Designing a nanobody against a Mycoplasmopsis glucose PTS component

The target is the glucose-specific IIABC component of the PTS system from Mycoplasmopsis.

Target sequence (possibly a single domain): MGFFSSLFKKKISSEVVRLYPVYPGKLKMLNEVNDPVFSIGAMGEGFAIEFSESAESVILKAPVSGKLELIFPTKHAYAFESQNGIKVLLHIGVDTVNLQGEGFEPLVEVGKEVKAGEPLVKVDLLKIRSNNFITDAIVTILPESNIKGVVFSEYDKNGIVEVEQAILTVDK

Starting nanobody, numbered sequentially rather than by an antibody scheme: QLQLVESGGGLVQAGGSLRLSCTASGSSIVMGWFRQGPGKEREFVAYIHWSTGSTYYADSVKGRFTISRDNAKNTLYLQMNSLKSEDTAVYYCAALPSYESSKFVWGKGTRVTVSS

Co-folded model of the target and the binder:
């Protein structure tokens, strides 16, 4: 019973995809992001994390457990594949492709398996702000994942979400 | 560079219909329509995810407008029915060529005027 029960639990657990904050911060729904691509859901369902104005250099954590499939050439965005063909995008800031890689230092190589909460990328938020770009870190489930929806966890809307707190569970 | 050319705008009576077209010079992952009425901000109307065919509509047009595509012609359509005076706007085609830039490319727009 223990061995088969353990295998059964592991299989069930590994098929559930949860998304996590990449850094402690204020949770924003996508419709609160000041950019029409994200706010209308063109990149899929998800959430954003707003950084403190005083944060200048941060290490972002992986938002999902899975394989890091792509680091965009300008290092502002990261794509993961998790269980059941669920593809997750981390997009750091808005218009940050225009930094041409400045302010982003990946800490994980493409092709590696990561766990949610693992250090992923060092980000110079001051560089982003100095260019008048929005700094919000945006996490979406790409539309080609063909999900039924998401279930948001309960959170204190007046508080800071922590990296260990699941934000949503994917309903595939 | 991706180019978008809209057509099909014009003057129509309230309760009438128009069909807008937008032809794209290249591929994209999402295409859609926005509009800007007199003295208003540009607002979302509808989009379609190109590969899956999934659609989404603003609440103000749901049930009256239908977005569709012709993959072979690389053309986006907006069928606008039961038009109201508040639908008067310049309608802009928008396309998202890739996830990297996260910015729409815009057409020049086509004017729709709904008279009462």
């Amino acid at each position: 019973m223990g061995f088969f029960s353990s295998l059964f639990k592991k299989k069930i657990s590994s098929e559930v995809v949860r998304l996590y904050p990449v850094y402690p911060g204020k949770l924003k729904m996508l419709n609160e992001v000041n950019d029409p691509v994200f706010s209308i859901g063109a990149m899929g369902e998800g959430f954003a994390i707003e950084f403190s104005e005083s944060a200048e250099s941060v290490i972002l954590k992986a938002p999902v457990s899975g394989k890091l499939e792509l680091i965009f050439p300008t290092k502002h965005a990261y794509a993961f594949e998790s269980q059941n063909g669920i593809k997750v995008l981390l997009h750091i800031g808005v218009d940050t492709v225009n930094l041409q890689g400045e302010g982003f230092e990946p800490l994980v190589e493409v092709g590696k398996e990561v766990k949610a909460g693992e250090p992923l990328v060092k980000v110079d938020l001051l560089k982003i702000r100095s260019n008048n770009f929005i700094t919000d870190a945006i996490v979406t489930i790409l539309p080609e994942s063909n999900i039924k929806g998401v279930v948001f966890s309960e959170y204190d809307k007046n508080g800071i979400v922590e990296v260990e707190q699941a934000i949503l569970t994917v309903d595939k | 560079q991706l180019q978008l050319v809209e057509s099909g705008g014009g003057l129509v009576q309230a309760g009438g219909s128009l069909r807008l077209s937008c032809t794209a010079s290249g591929s994209s992952i999402v295409m859609g329509w926005f509009r800007q009425g007199p003295g208003k901000e540009r607002e979302f109307v509808a989009y379609i995810h190109w590969s899956t065919g999934s659609t989404y509509y603003a609440d103000s047009v749901k049930g009256r407008f239908t977005i569709s595509r012709d993959n072979a012609k690389n053309t986006l359509y907006l069928q606008m029915n039961s038009l109201k005076s508040e639908d008067t706007a310049v309608y802009y085609c928008a396309a998202l060529p890739s996830y990297e830039s996260s910015k729409f490319v815009w057409g020049k727009g086509t004017r729709v005027t709904v008279s009462s």

Every structure and binding effect described here is computed, not measured.

1. Q: True or false: V30->T + H49->Y weakens the nanobody's predicted binding? A: False, it is predicted to bind far more strongly. V30 only rested against target A42, while the similarly sized threonine also hydrogen bonds to that residue's backbone. Y49 keeps the histidine's contact with target P143, adds A42 and hydrogen bonds to the backbone of G41. The new hydroxyls probably help anchor this target loop, though their contributions cannot be separated. This variant becomes the template, the design on which further substitutions are made.

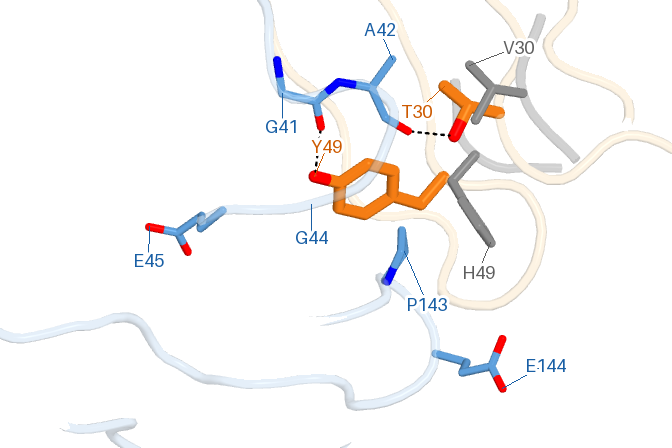
V30->T and H49->Y near target G41, A42 and P143, with old side chains gray, new ones orange and target residues blue. Dashes in these pictures mark polar contacts in a single prediction; only those that persist from model to model count as bonds in the text.

2. Q: Does T30->I + K103->R raise, lower or preserve predicted binding? A: It lowers it sharply. The variant cannot be placed on the target with confidence, so only the old contacts offer clues. Isoleucine lacks the hydroxyl that T30 offers the backbone of target A42. Arginine keeps the positive charge of K103, but its larger tip may fit the salt bridge with target D95 less well. The template stays.

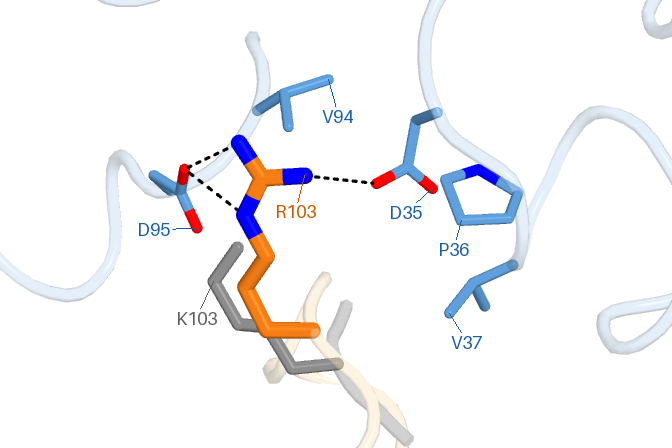
K103->R beside target D35 and D95.

3. Q: Is S101->N + S102->P a predicted improvement over the template? A: Yes, modelled binding improves. S101 had no stable partner, whereas N101 lies against target V97. S102 touched target F38, and proline extends that contact to M43 and H91. Binder I29 also meets target P143. Proline's ring plausibly suits this largely nonpolar patch and may stiffen the binder loop, although either substitution could supply the gain. Both enter the template.

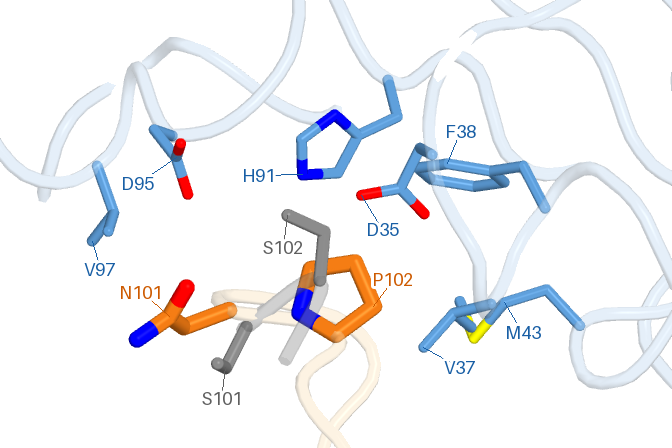
S101->N and S102->P with target F38, M43, H91 and V97.

4. Q: What is the verdict on Y47->Q + S51->H: tighter, looser or the same? A: About the same in the prediction. Glutamine keeps the tyrosine's packing and backbone hydrogen bond at target I40 but gives up G41 and A42, and H51 loses the serine's contact with target E144. Binder E100 also sheds contacts. New packing of binder F34 on target I40 and binder F104 on target P36 may compensate. Neither substitution is carried forward.

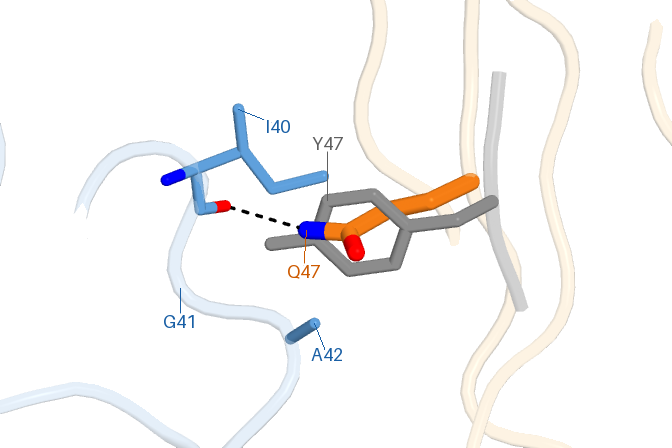
Y47->Q next to target I40, G41 and A42.

5. Q: How does predicted affinity change with Y49->H + S51->N? A: Predicted affinity falls steeply. H49 still sits against target A42 and P143 but lacks the hydrogen bond to the G41 backbone, and N51 no longer touches target E144. Binder I29 and E100 lose contacts too. Since the previous variant lost the same E144 contact without a net cost, the shorter reach of histidine at 49 is the likelier cause.

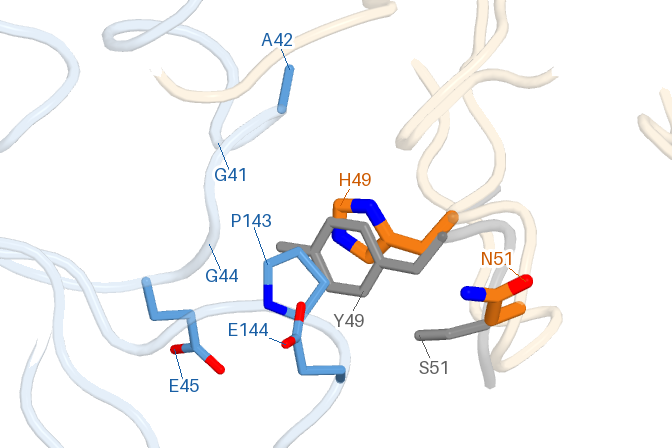
Y49->H and S51->N with target G41, A42, P143 and E144.

6. Q: True or false: Y56->W + Y99->E makes a weaker predicted binder? A: True, much weaker, and no reliable complex emerges. Y56 had no consistent contact, but Y99 lay against target M43, F72 and L142 and hydrogen bonded to E144. Glutamate would put a negative charge among those greasy side chains and beside an acidic one. That makes position 99 the main suspect, without clearing the tryptophan.

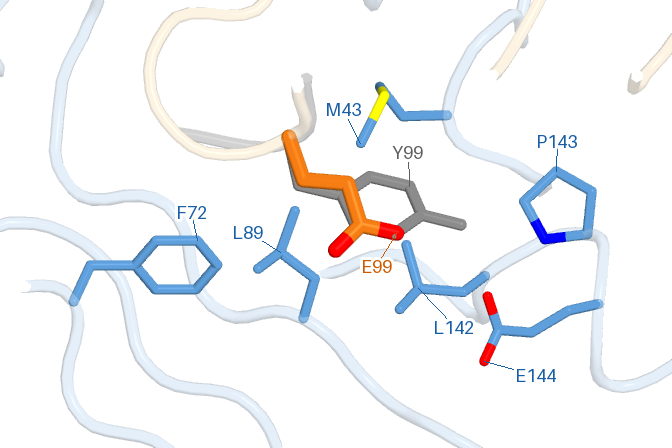
Y99->E among target M43, F72, L142 and E144.

7. Q: Is predicted binding raised, lowered or preserved by Y49->H + T52->G? A: It is lowered. Histidine again keeps the packing on target A42 and P143 while losing the hydrogen bond to the G41 backbone. Glycine, with no side chain, only grazes target N146, where T52 rested. Both variants that restore H49 do worse, which suggests that the tyrosine hydroxyl matters, though neither tests it alone.

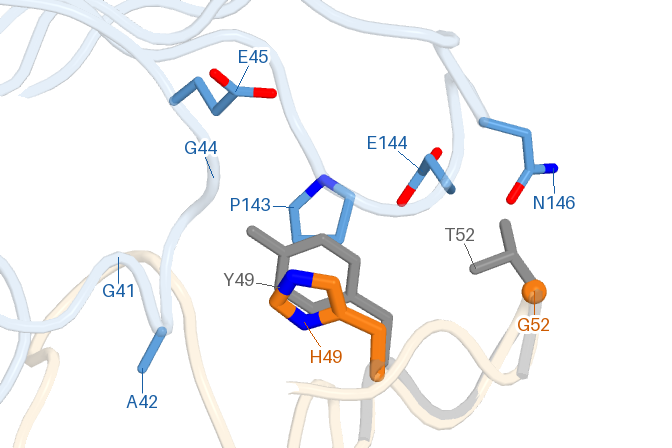
Y49->H and T52->G near target G41, P143 and N146.

8. Q: Does Y49->R + P102->T improve on the template? A: No, it is predicted to be a large step backward. R49 hydrogen bonds to the backbone of target G41 and A42 but stops packing on A42, and binder T30 loses its hold on that residue entirely. T102 keeps the proline's partners, target F38, M43 and H91, and adds a hydrogen bond to H91. The new bonds apparently fail to offset the disruption around A42, the loss of proline's rigidity, or both.

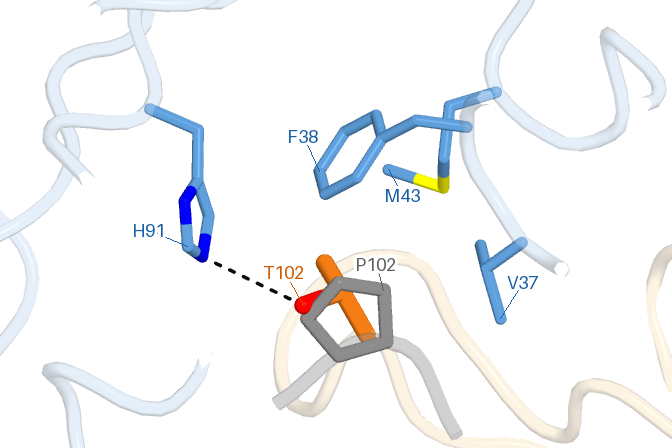
P102->T with target F38, M43 and H91.

9. Q: Tighter, looser or the same with Y99->R + E100->Y? A: Modelled binding is about the same. Arginine retains the packing on target M43, F72 and L142, presumably through its long stem, and replaces the hydrogen bond to E144 with a salt bridge. Y100 keeps target F72 and the backbone hydrogen bond to H76, trading the glutamate's other contacts for L70 and P73. Both positions seem to accept another large side chain, unless a gain masks a loss. The template is unchanged.

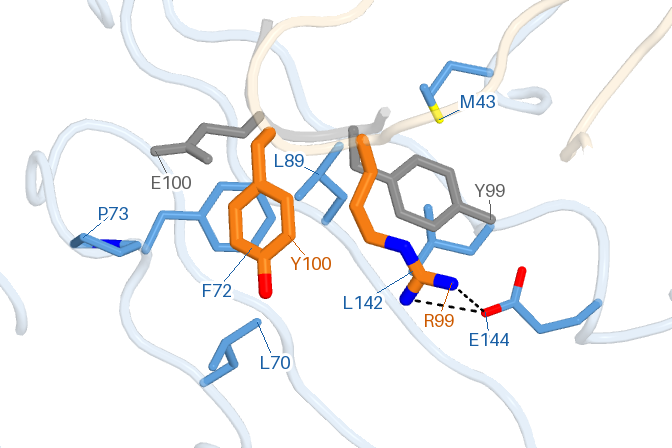
Y99->R and E100->Y with target M43, L70, F72, P73 and E144.

10. Q: What happens to predicted affinity with E100->S + K103->N? A: It drops a long way. Serine keeps the contact with target F72 and the backbone hydrogen bond to H76, but loses the packing on H76 and V97 and the bonds to T74 and H91. N103 makes a neutral hydrogen bond to target D95 where lysine made a salt bridge. Shorter reach and the missing charge pair may both contribute.

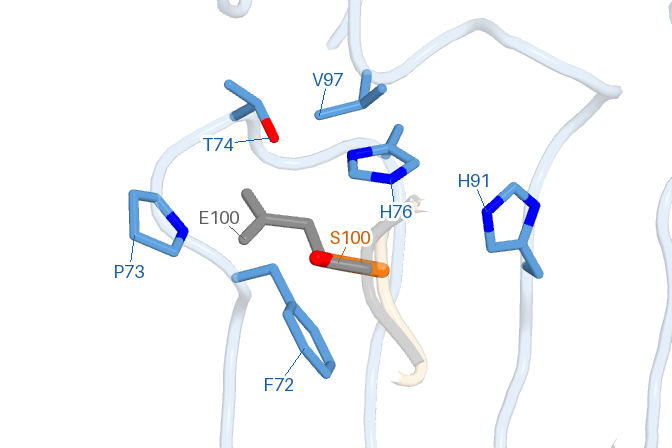
E100->S near target F72, T74, H76, H91 and V97.

11. Q: True or false: Y49->A + T52->R is expected to weaken binding? A: True, and by a wide margin, leaving the binding geometry uncertain. Alanine has neither the ring that lay against target A42 and P143 nor the hydroxyl that reached G41. Arginine puts a long, charged side chain where the compact T52 met target N146. A gap at one site or crowding at the other could explain the result.

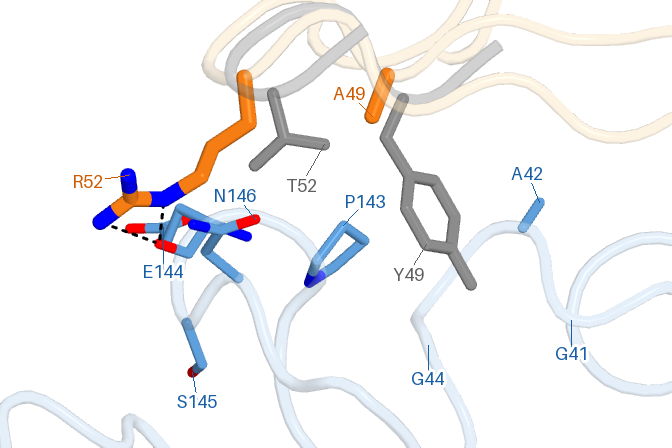
Y49->A and T52->R beside target G41, A42, P143 and N146.

12. Q: Does P102->L + F104->L raise, lower or preserve computed affinity? A: It lowers it greatly, and the nanobody has no dependable placement. In the template, P102 covers target F38, M43 and H91, while F104 covers target V37, I40 and A42. Leucine is also nonpolar, so greasiness alone seems insufficient here. The shape of one or both rings probably matters.

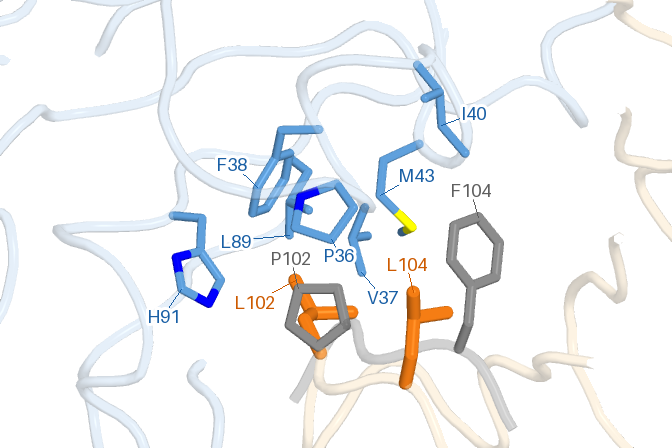
P102->L and F104->L with target V37, F38, I40 and M43.

13. Q: Is the E100->A + F104->L variant better than the template? A: No, its predicted binding is far worse. Like serine before it, A100 holds only target F72 and the backbone hydrogen bond to H76, which needs no particular side chain. L104 touches target V37 but misses I40 and A42, which the broader phenylalanine reached. Both substitutions shrink the interface, and either could drive the loss.

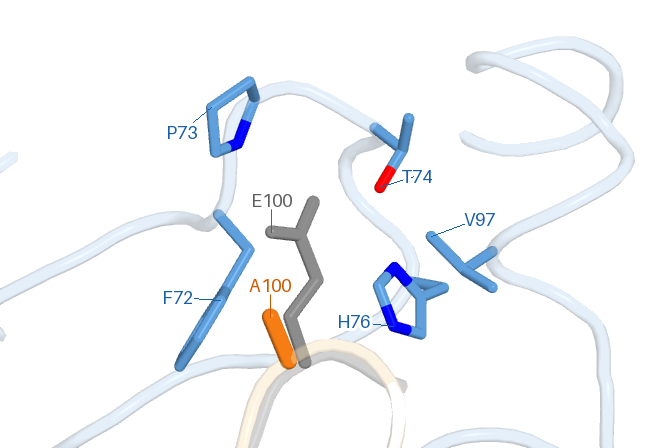
E100->A next to target F72, T74, H76 and V97.

14. Q: Is binding tighter, looser or the same after I29->D + Y99->H? A: Much looser by prediction, with no trustworthy structure to inspect. Aspartate would bring a charge to the nonpolar contact between binder I29 and target P143. Histidine is smaller and more polar than tyrosine, so it may struggle to cover target M43, F72 and L142 while also reaching E144, as the longer arginine could.

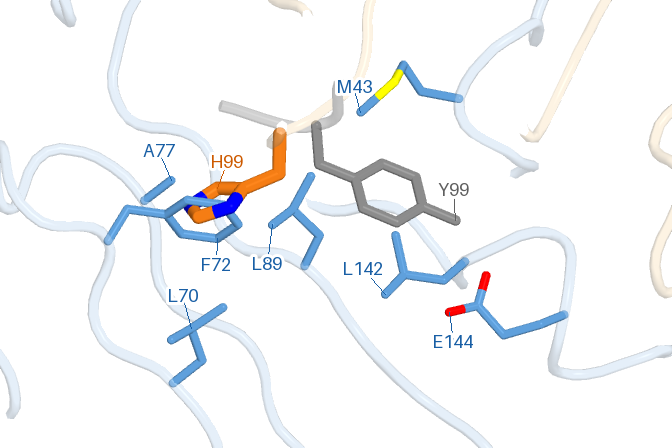
Y99->H, with the variant laid onto the template's pose, near target M43, F72, L142 and E144.

15. Q: How does predicted affinity respond to L96->M + F104->T? A: It falls heavily, and the variant's position on the target is unresolved. Binder L96 and F104 share target V37 and A42, with the leucine also reaching M43 and the phenylalanine I40. Small, polar threonine is probably a poor substitute for an aromatic ring on this surface. Methionine is the milder change chemically, but its effect is not isolated.

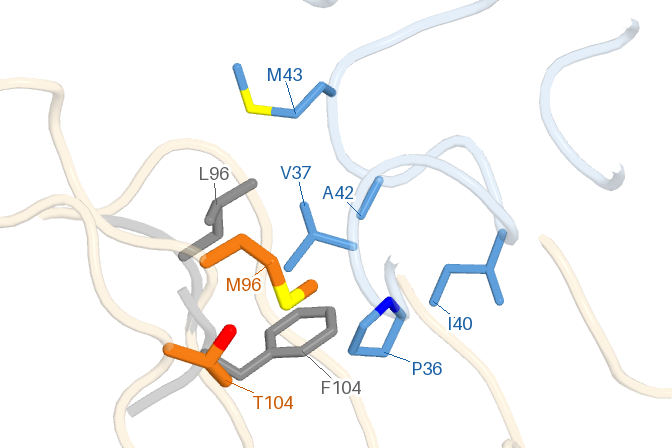
L96->M and F104->T, laid onto the template's pose, with target V37, I40, A42 and M43.

16. Q: True or false: T30->V + Y49->N gives weaker modelled binding? A: True, far weaker. Valine still touches target A42 but has no hydroxyl for its backbone. N49 hardly reaches target P143 and loses G41 and A42. Nearby, binder Y47 loses its hydrogen bond to target I40, and binder T52 leaves target N146, suggesting that this whole side of the interface loosens.

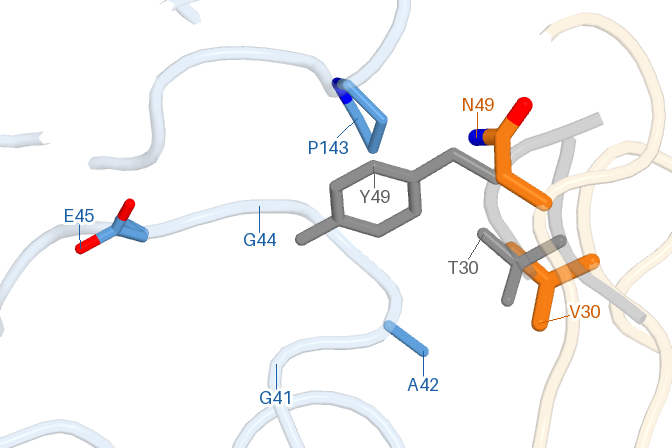
T30->V and Y49->N near target G41, A42 and P143.

17. Q: Is T30->V + T52->G an improvement on the template? A: No, it is a large predicted setback. V30 loses the hydrogen bond to target A42 and only brushes it, while G52 has no lasting contact with target N146. Binder L96 and F104 also come away from target A42. Y49 is still present, and T52->G appeared earlier in a milder loss, which hints that the T30 hydroxyl matters in its own right.

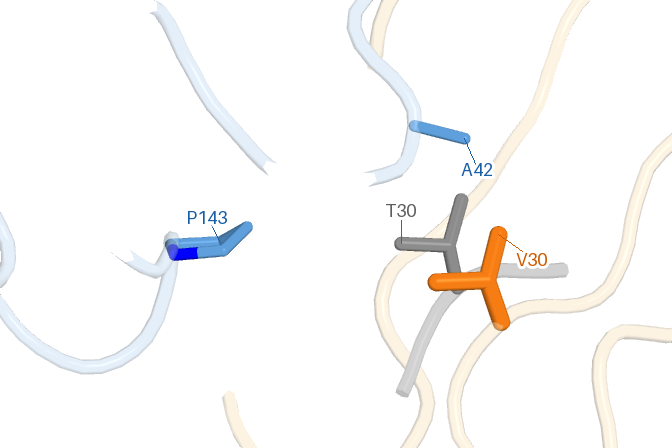
T30->V beside target A42 and P143.

18. Q: What is the verdict on T30->V + Y49->P: tighter, looser or the same? A: Far looser, as computed. V30 keeps packing on target A42 and P49 on target P143, but their predecessors' hydrogen bonds to the A42 and G41 backbone are gone. Binder I29, L96 and E100 lose contacts as well. The missing hydroxyls are a likely cause, and proline may also distort the binder's backbone.

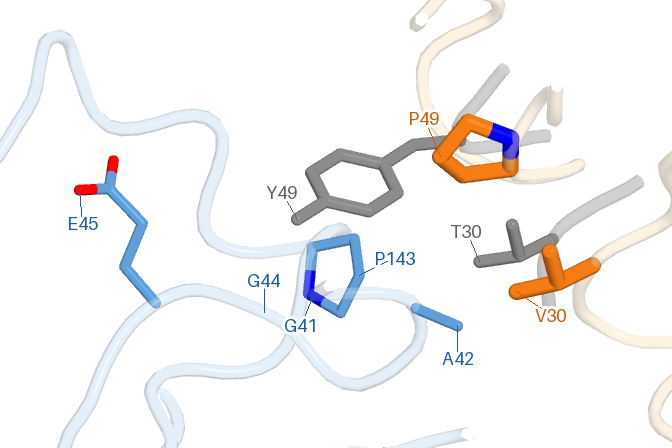
T30->V and Y49->P with target G41, A42 and P143.

The best design overall is variant 3, which carries V30->T + H49->Y + S101->N + S102->P. It is predicted to bind far better than the starting nanobody, and its interface is modelled with confidence.

Final sequence: QLQLVESGGGLVQAGGSLRLSCTASGSSITMGWFRQGPGKEREFVAYIYWSTGSTYYADSVKGRFTISRDNAKNTLYLQMNSLKSEDTAVYYCAALPSYENPKFVWGKGTRVTVSS

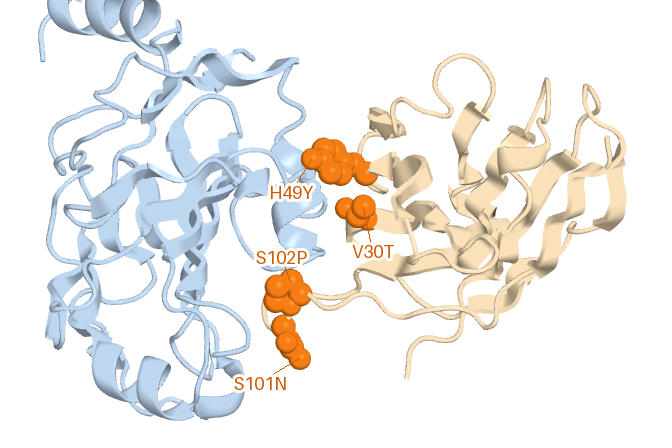
The whole final complex, with the target pale blue, the binder pale orange and side chains that differ from the start as orange spheres.

So what does this target want? The predictions favor hydrogen bonds to its loop backbone from I40 to A42, combined with close packing. A small hydroxyl side chain at binder position 30 and a tyrosine at 49 provide both, and every variant that replaces T30 or Y49 does worse. Binder Y47 contacts the same loop but, along with S51, appears more forgiving.

Over the target's nonpolar V37, F38, I40 and M43, the predictions favor well-fitting hydrophobic residues: binder L96, P102 and the aromatic F104. Binder position 99 suits a long side chain, tyrosine or arginine, that lies across target M43, F72 and L142 and offers a donor or positive charge to E144. Position 100 suits one large enough to reach beyond target F72. Binder N101 rests on target V97, and binder K103 supplies a positive charge for target D95.

The predictions argue against small residues at binder positions 49, 100 and 104, acidic ones at 29 and 99, and replacing T30, P102 or K103. Because the substitutions all come in pairs, each of these single-position preferences remains an inference.